# Designing a minibinder against Rhodothermus hydrogenase maturation protease

The target is hydrogenase maturation protease from Rhodothermus.

Target sequence: MKMVIGLGHPLRGDDAAGLEVAALLQSQKPKGVQVLRATDPFRLLAWWEGAEMVIVCDAVCSGAAVGTLHRLDIETTPLPSTWRSVSSHGIGLADVITLAQQLGRMPRRLILYGIEGACFDPGAPLSPAVAEVLPQAAQAILQELPHA

Starting binder: MRRRRRERRRELEERLRELRELKDLALEYFDEYLKKSSDPKSREVIRIIRKYYEKHEREEEEVREELRRLR

A model of the two together, with the target as the first chain:
């Protein structure tokens, strides 16, 4: 079972980026892949139980240029302390990964795609630089997914 | 009743159900942690679960108050 999960909040500027990538992927109806969207990262722990591959797409603040597309394979690289999702309201993807590791609930493979955001204010629109990279992010994620 | 008020009430009721589900998940994970941990050294796991549960408790109370005001 393979999953792509867009994380974010639709009403907080660039925090919608992961949700928009998931929407682009859903419109392409990829075979053999479940595409999900969530605002609360705690959902991921239940959803990814037993999964062969999980790809999570989220907005990040890491100090890189806005619109930078990051890829991190958690099997080989721990999540950097500077990688902070803004969608969590105090509970982040790092906390969920910590719980999954301690509970023995990690998927077989976890890949994170981070989109560097600029503005996360309530009611703000998606930044132009972020909007421009969403198709690229969707394509990169599709290329991670093997054919049927 | 106004259409906007009915739609808002439905949204809040759905959110309330979701918050209850998320709190139940937190309790399941906590119980699972206790059963699997031979040494509960990870105060970080307990802190994360407690923080998550308390966040959703506060939000649930806020949603309930808003529902009362819509009635």

All structures and binding effects here are computed, and it would take experiments to confirm them.

## Around target D40, F42 and R43

The first candidate makes two replacements in the binder, E18→V and Y52→E, and predicted affinity falls. In the starting design, E18 forms a salt bridge with target R43, while Y52 hydrogen-bonds to target D40 and lies against target F42 and I91. The candidate cannot be placed reliably, but losing the bridge and putting an acid near D40 are both plausible costs. The starting design remains the template, the best design so far, from which each candidate is made and against which it is judged.

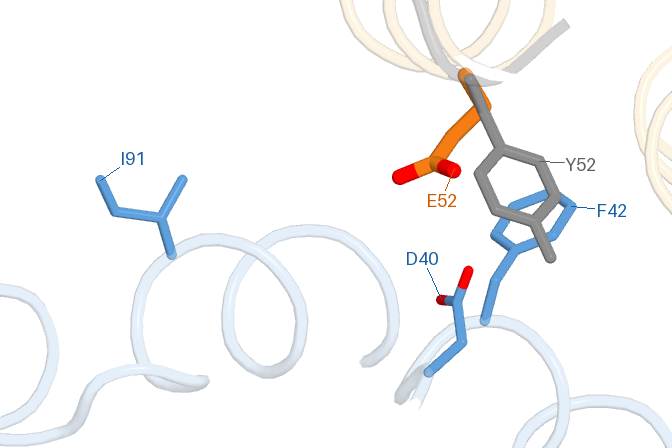
Y52→E beside target D40, F42 and I91, with the old side chain gray, the new one orange and target residues blue. Here and below, any dashes link polar atoms that lie close in one sampled model; the description keeps to bonds found in a majority of the models.

With E18→I, L22→H, L25→Y and A26→G, the binder is far less likely to bind, by the model. In the template, E18 and L22 engage target R43, L25 grazes target A46, and A26 grazes target F42. The new contacts are too uncertain to read. The salt bridge is again removed, and glycine may weaken the first helix, but no single replacement can be blamed. None is kept.

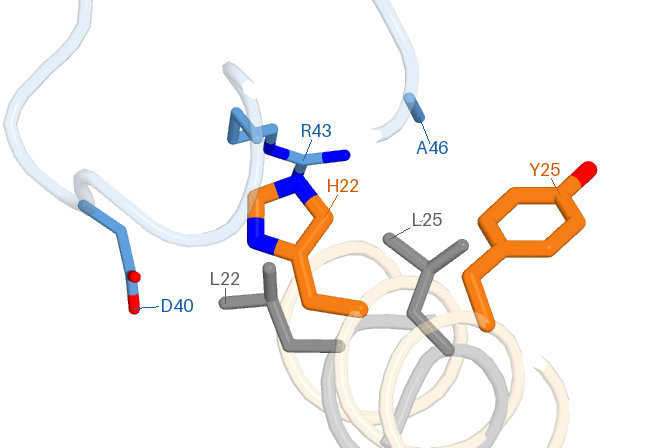
L22→H and L25→Y, overlaid on the template's pose, near target D40, R43 and A46.

Next come E44→D and H56→F, and predicted affinity rises. H56 hydrogen-bonds to target D40, whereas F56 rests against target F42. D44 just reaches target T98, where E44 has no lasting contact. Elsewhere, binder R15 pairs with target D40, and binder L25 and Y29 gain contacts with target F42. The binder gives up the E18 salt bridge and hydrogen bonds from K51 and Y52, so covering the target's hydrophobic ring may be worth more than those polar links. Both replacements enter the template.

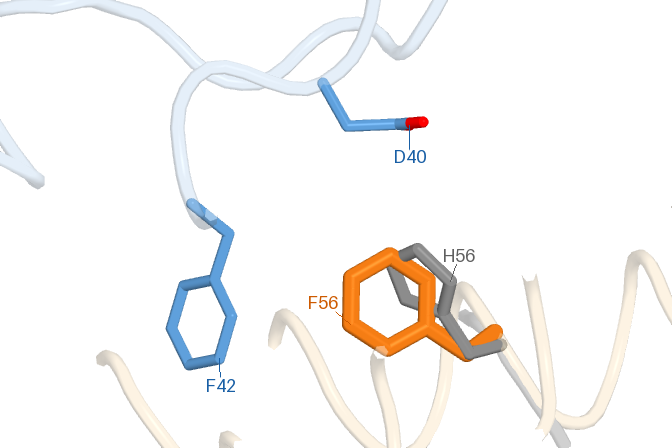
H56→F with target D40 and F42.

## Along target G90 to L103 and the binder's periphery

Y33→H leaves predicted affinity about level. Either ring only brushes target L103. Hydrogen bonds from binder Y29 and K36 to the target backbone disappear at no evident cost, which suggests they contribute little. The template keeps Y33.

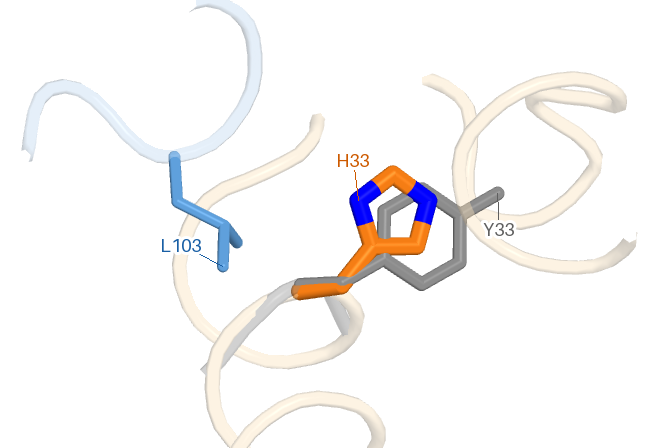
Y33→H next to target L103.

A candidate combining E11→R, R15→E, K51→R and Y52→F is more likely to bind, by the model. Y52 contacts target F42 and D95, while F52 also reaches target I91, G92 and V96. Shedding the hydroxyl plausibly lets the ring settle into this largely nonpolar patch.

Position 51 trades a salt bridge with target D95 for contact with target I91 and a hydrogen bond to the backbone of target G90. Binder K55 takes over from R15 in pairing with target D40, and neither R11 nor E15 holds a contact. The credit cannot be divided, and all four replacements carry forward.

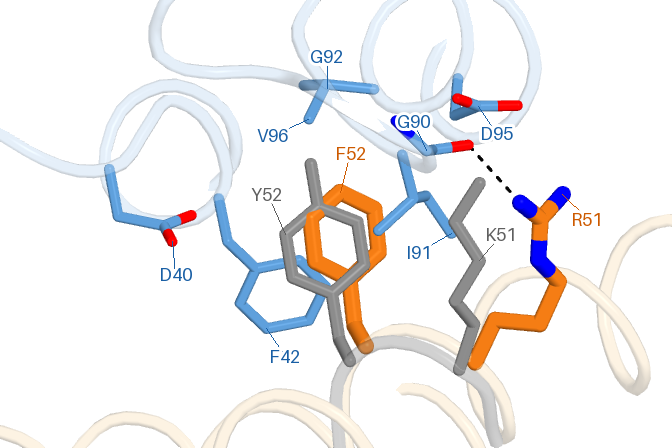
Y52→F and K51→R among target D40, F42, G90, I91, G92, D95 and V96.

Pairing Y33→R with the reversal F52→Y makes predicted affinity fall sharply. R33 swaps a glancing contact with target L103 for a hydrogen bond to the backbone of target Q102. Y52 keeps target F42, I91 and V96 and adds L99, but loses G92 and D95. This fits a preference for phenylalanine at 52, although R33 may share the blame. The template stands.

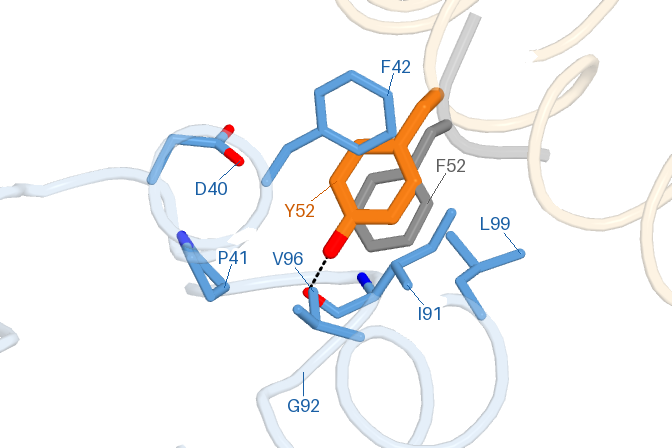
F52→Y with target residues including D40, F42, I91, V96 and L99.

After R69→E, the binder is about as likely to bind as before, by the model. Neither side chain engages the target, which probably explains why even a charge reversal passes unnoticed. R69 stays.

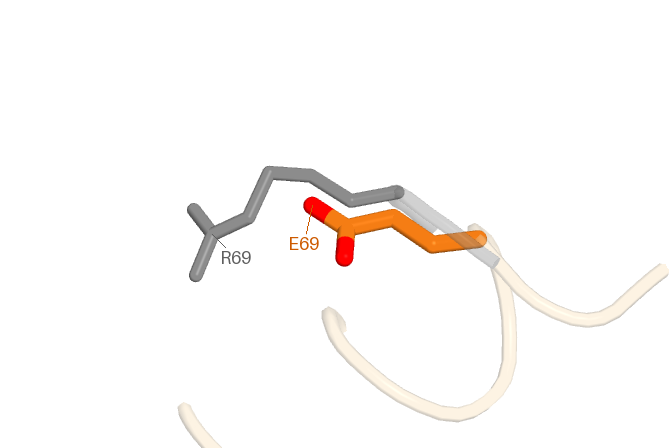
R69→E, with no target residue near enough to draw.

Predicted affinity holds steady with V45→L. Valine already meets target L99 and Q102. The longer leucine adds target L103, and binder K55 picks up target H89, but added contacts need not mean a better design. The replacement is dropped.

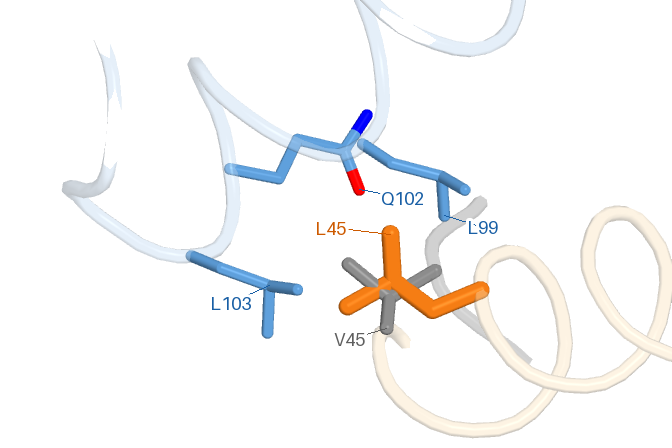
V45→L beside target L99, Q102 and L103.

## The binder's second helix and connecting loop

F56→L on its own makes predicted affinity fall. Phenylalanine lies across target D40 and F42, whereas leucine touches target H89 instead. Its neighbours suffer too: R51 loses its hydrogen bond to target G90, and F52 loses target G92 and D95. Hydrophobicity alone seems insufficient here, and the broad, flat ring may help seat this stretch of helix. The template keeps F56.

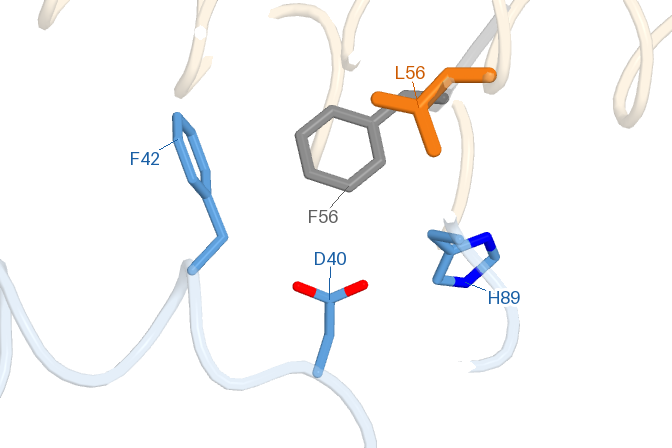
F56→L with target D40, F42 and H89.

The loop replacement K41→R brings no real change in predicted affinity. Lysine leans against target Q102 and arginine finds no consistent partner, so that contact looks dispensable. K41 is retained.

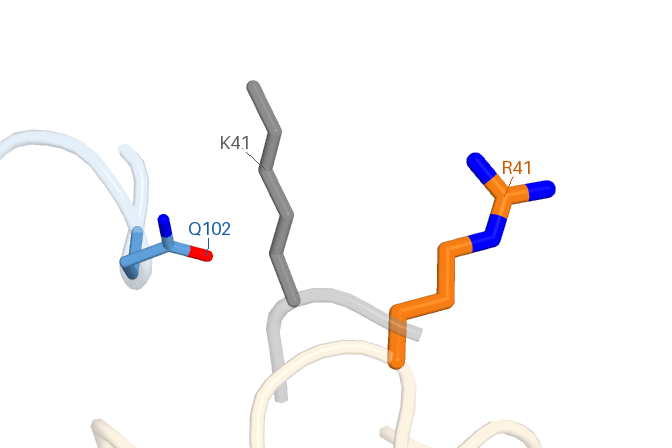
K41→R near target Q102.

Another candidate carries L22→Q, A26→M, F52→V and F56→E, and it is much less likely to bind, by the model. V52 retains only target I91 from the broad footprint of F52, and E56 puts a negative charge beside target D40. Q22 hydrogen-bonds to that aspartate but gives up leucine's contacts with target F42 and R43, while M26 touches F42 as alanine does. Lost aromatic packing and charge repulsion are the likely costs, and a new salt bridge from binder R51 to target D95 does not offset the fall. The template is unchanged.

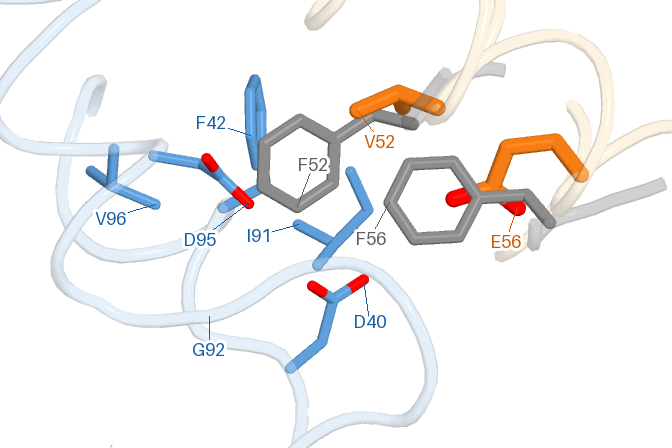
F52→V and F56→E facing target D40, F42, I91, G92, D95 and V96.

## Across both helices, from target T39 to R105

Predicted affinity rises with Y29→I. Tyrosine contacts target F42, L45 and R105 and hydrogen-bonds to the backbone of target A46. Isoleucine keeps only R105, while binder L25 now settles against A46. The contacts do not readily explain the gain, though a smaller side chain may let the first helix sit more comfortably. I29 joins the template.

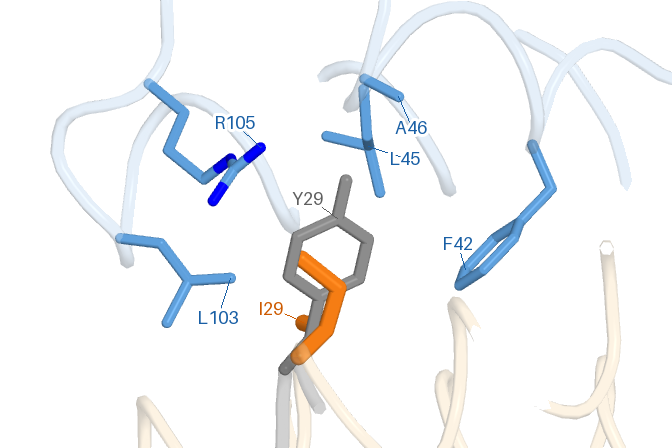
Y29→I among target F42, L45, A46, L103 and R105.

E18→N leaves predicted affinity essentially where it is. Glutamate by now only skims target R43, while asparagine hydrogen-bonds to it. Exposed hydrogen bonds compete with water, which may be why the exchange comes out even. This candidate is not adopted.

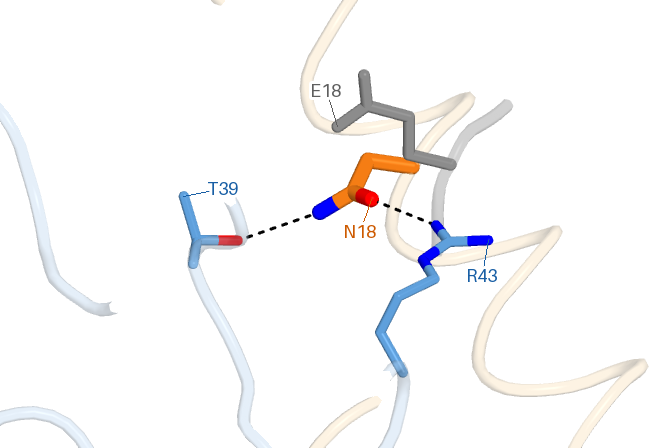
E18→N beside target T39 and R43.

When E18→N comes together with A26→V, I48→M and R64→L, the binder is more likely to bind, by the model. N18 hydrogen-bonds to target T39 and R43, and V26 offers target F42 more nonpolar surface than alanine. M48 keeps isoleucine's contacts with target D95 and L99 but drops T98, and position 64 stays clear of the target.

Nearby, binder I29 gains target F42 and L45, binder F52 exchanges target G92 for L99, and binder V45 lets go of L99. Since E18→N alone is neutral, the gain probably needs at least one of its companions, perhaps through better hydrophobic packing. All four become part of the template.

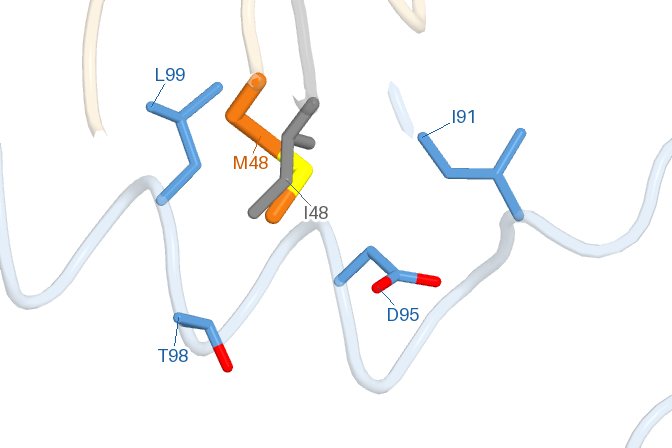
I48→M with target I91, D95, T98 and L99.

With S42→L in the binder's loop, predicted affinity falls steeply. Neither residue has a stable contact with the target, so the interface offers no explanation. Serine just ahead of a helix often caps it, and leucine might disturb such a junction, but that is conjecture. S42 stays.

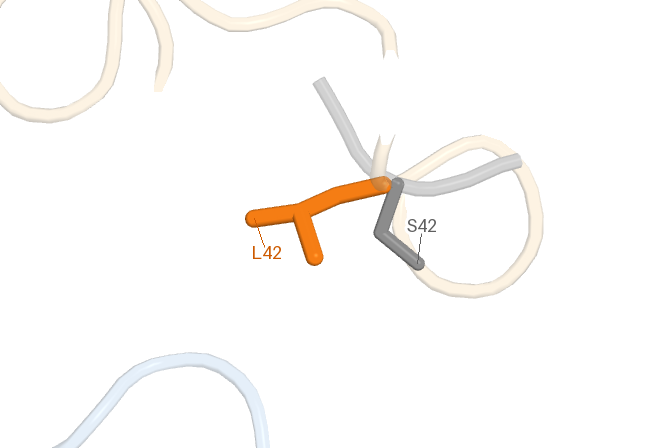
Binder S42→L, with no target residue within drawing range.

The combination L22→E, I49→P, R51→A and F52→L is far less likely to bind, by the model. In the template, L22 covers target D40 and R43, I49 meets target L99, R51 meets target I91, and F52 fills the patch beside target F42. No dependable arrangement emerges for the candidate. Proline probably disrupts the second helix, and removing the ring or adding an acid near target D40 could compound the damage. The candidate is set aside.

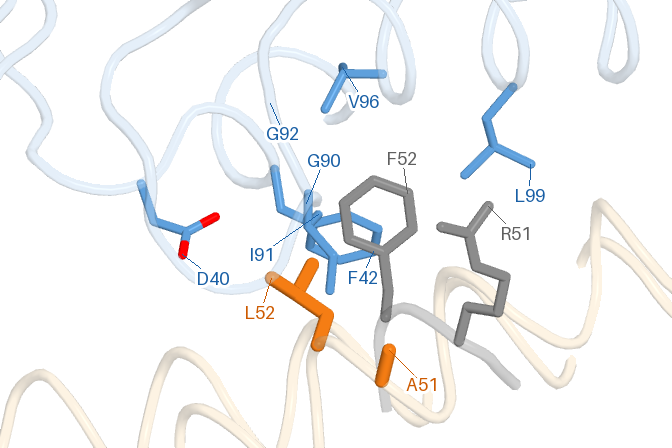
F52→L and R51→A near target residues including F42, G90, I91, V96 and L99.

## The interface as a whole

The best design overall is far more likely to bind than the start, by the model. It carries E11→R, R15→E, E18→N, A26→V, Y29→I, E44→D, I48→M, K51→R, Y52→F, H56→F and R64→L.

Final binder: MRRRRRERRRRLEEELRNLRELKDLVLEIFDEYLKKSSDPKSRDVIRMIRRFYEKFEREEEEVLEELRRLR

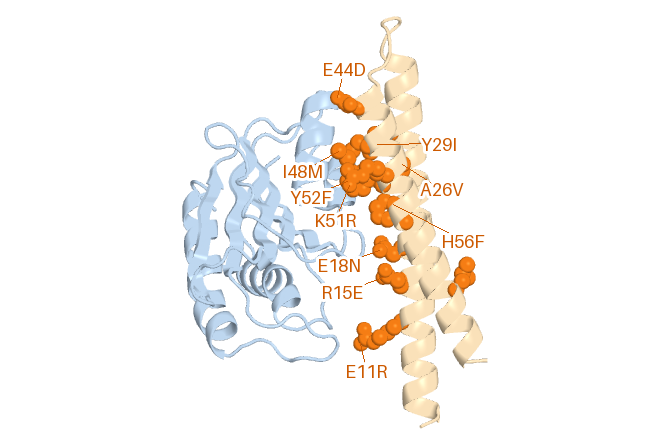
The final complex, with the target pale blue, the binder pale orange and side chains that differ from the start as orange spheres.

The predictions favor a binder that surrounds target F42 and covers target I91, V96 and L99 with nonpolar side chains. That means phenylalanine at binder positions 52 and 56, supported by aliphatic residues at 22, 25, 26, 29, 48 and 49. Single replacements support phenylalanine over leucine at 56 and isoleucine over tyrosine at 29, while the case for F52 rests on combined changes.

Around this core, the modelled rim is polar: binder N18 and E21 meet target R43, binder E32 pairs with target R105, and binder K55 pairs with target D40. Modest changes at binder positions 33, 41 and 45 make little predicted difference. The predictions also favor keeping the binder's loop serine at 42, and avoiding smaller or acidic residues at 52 and 56 and, more tentatively, glycine or proline within the helices.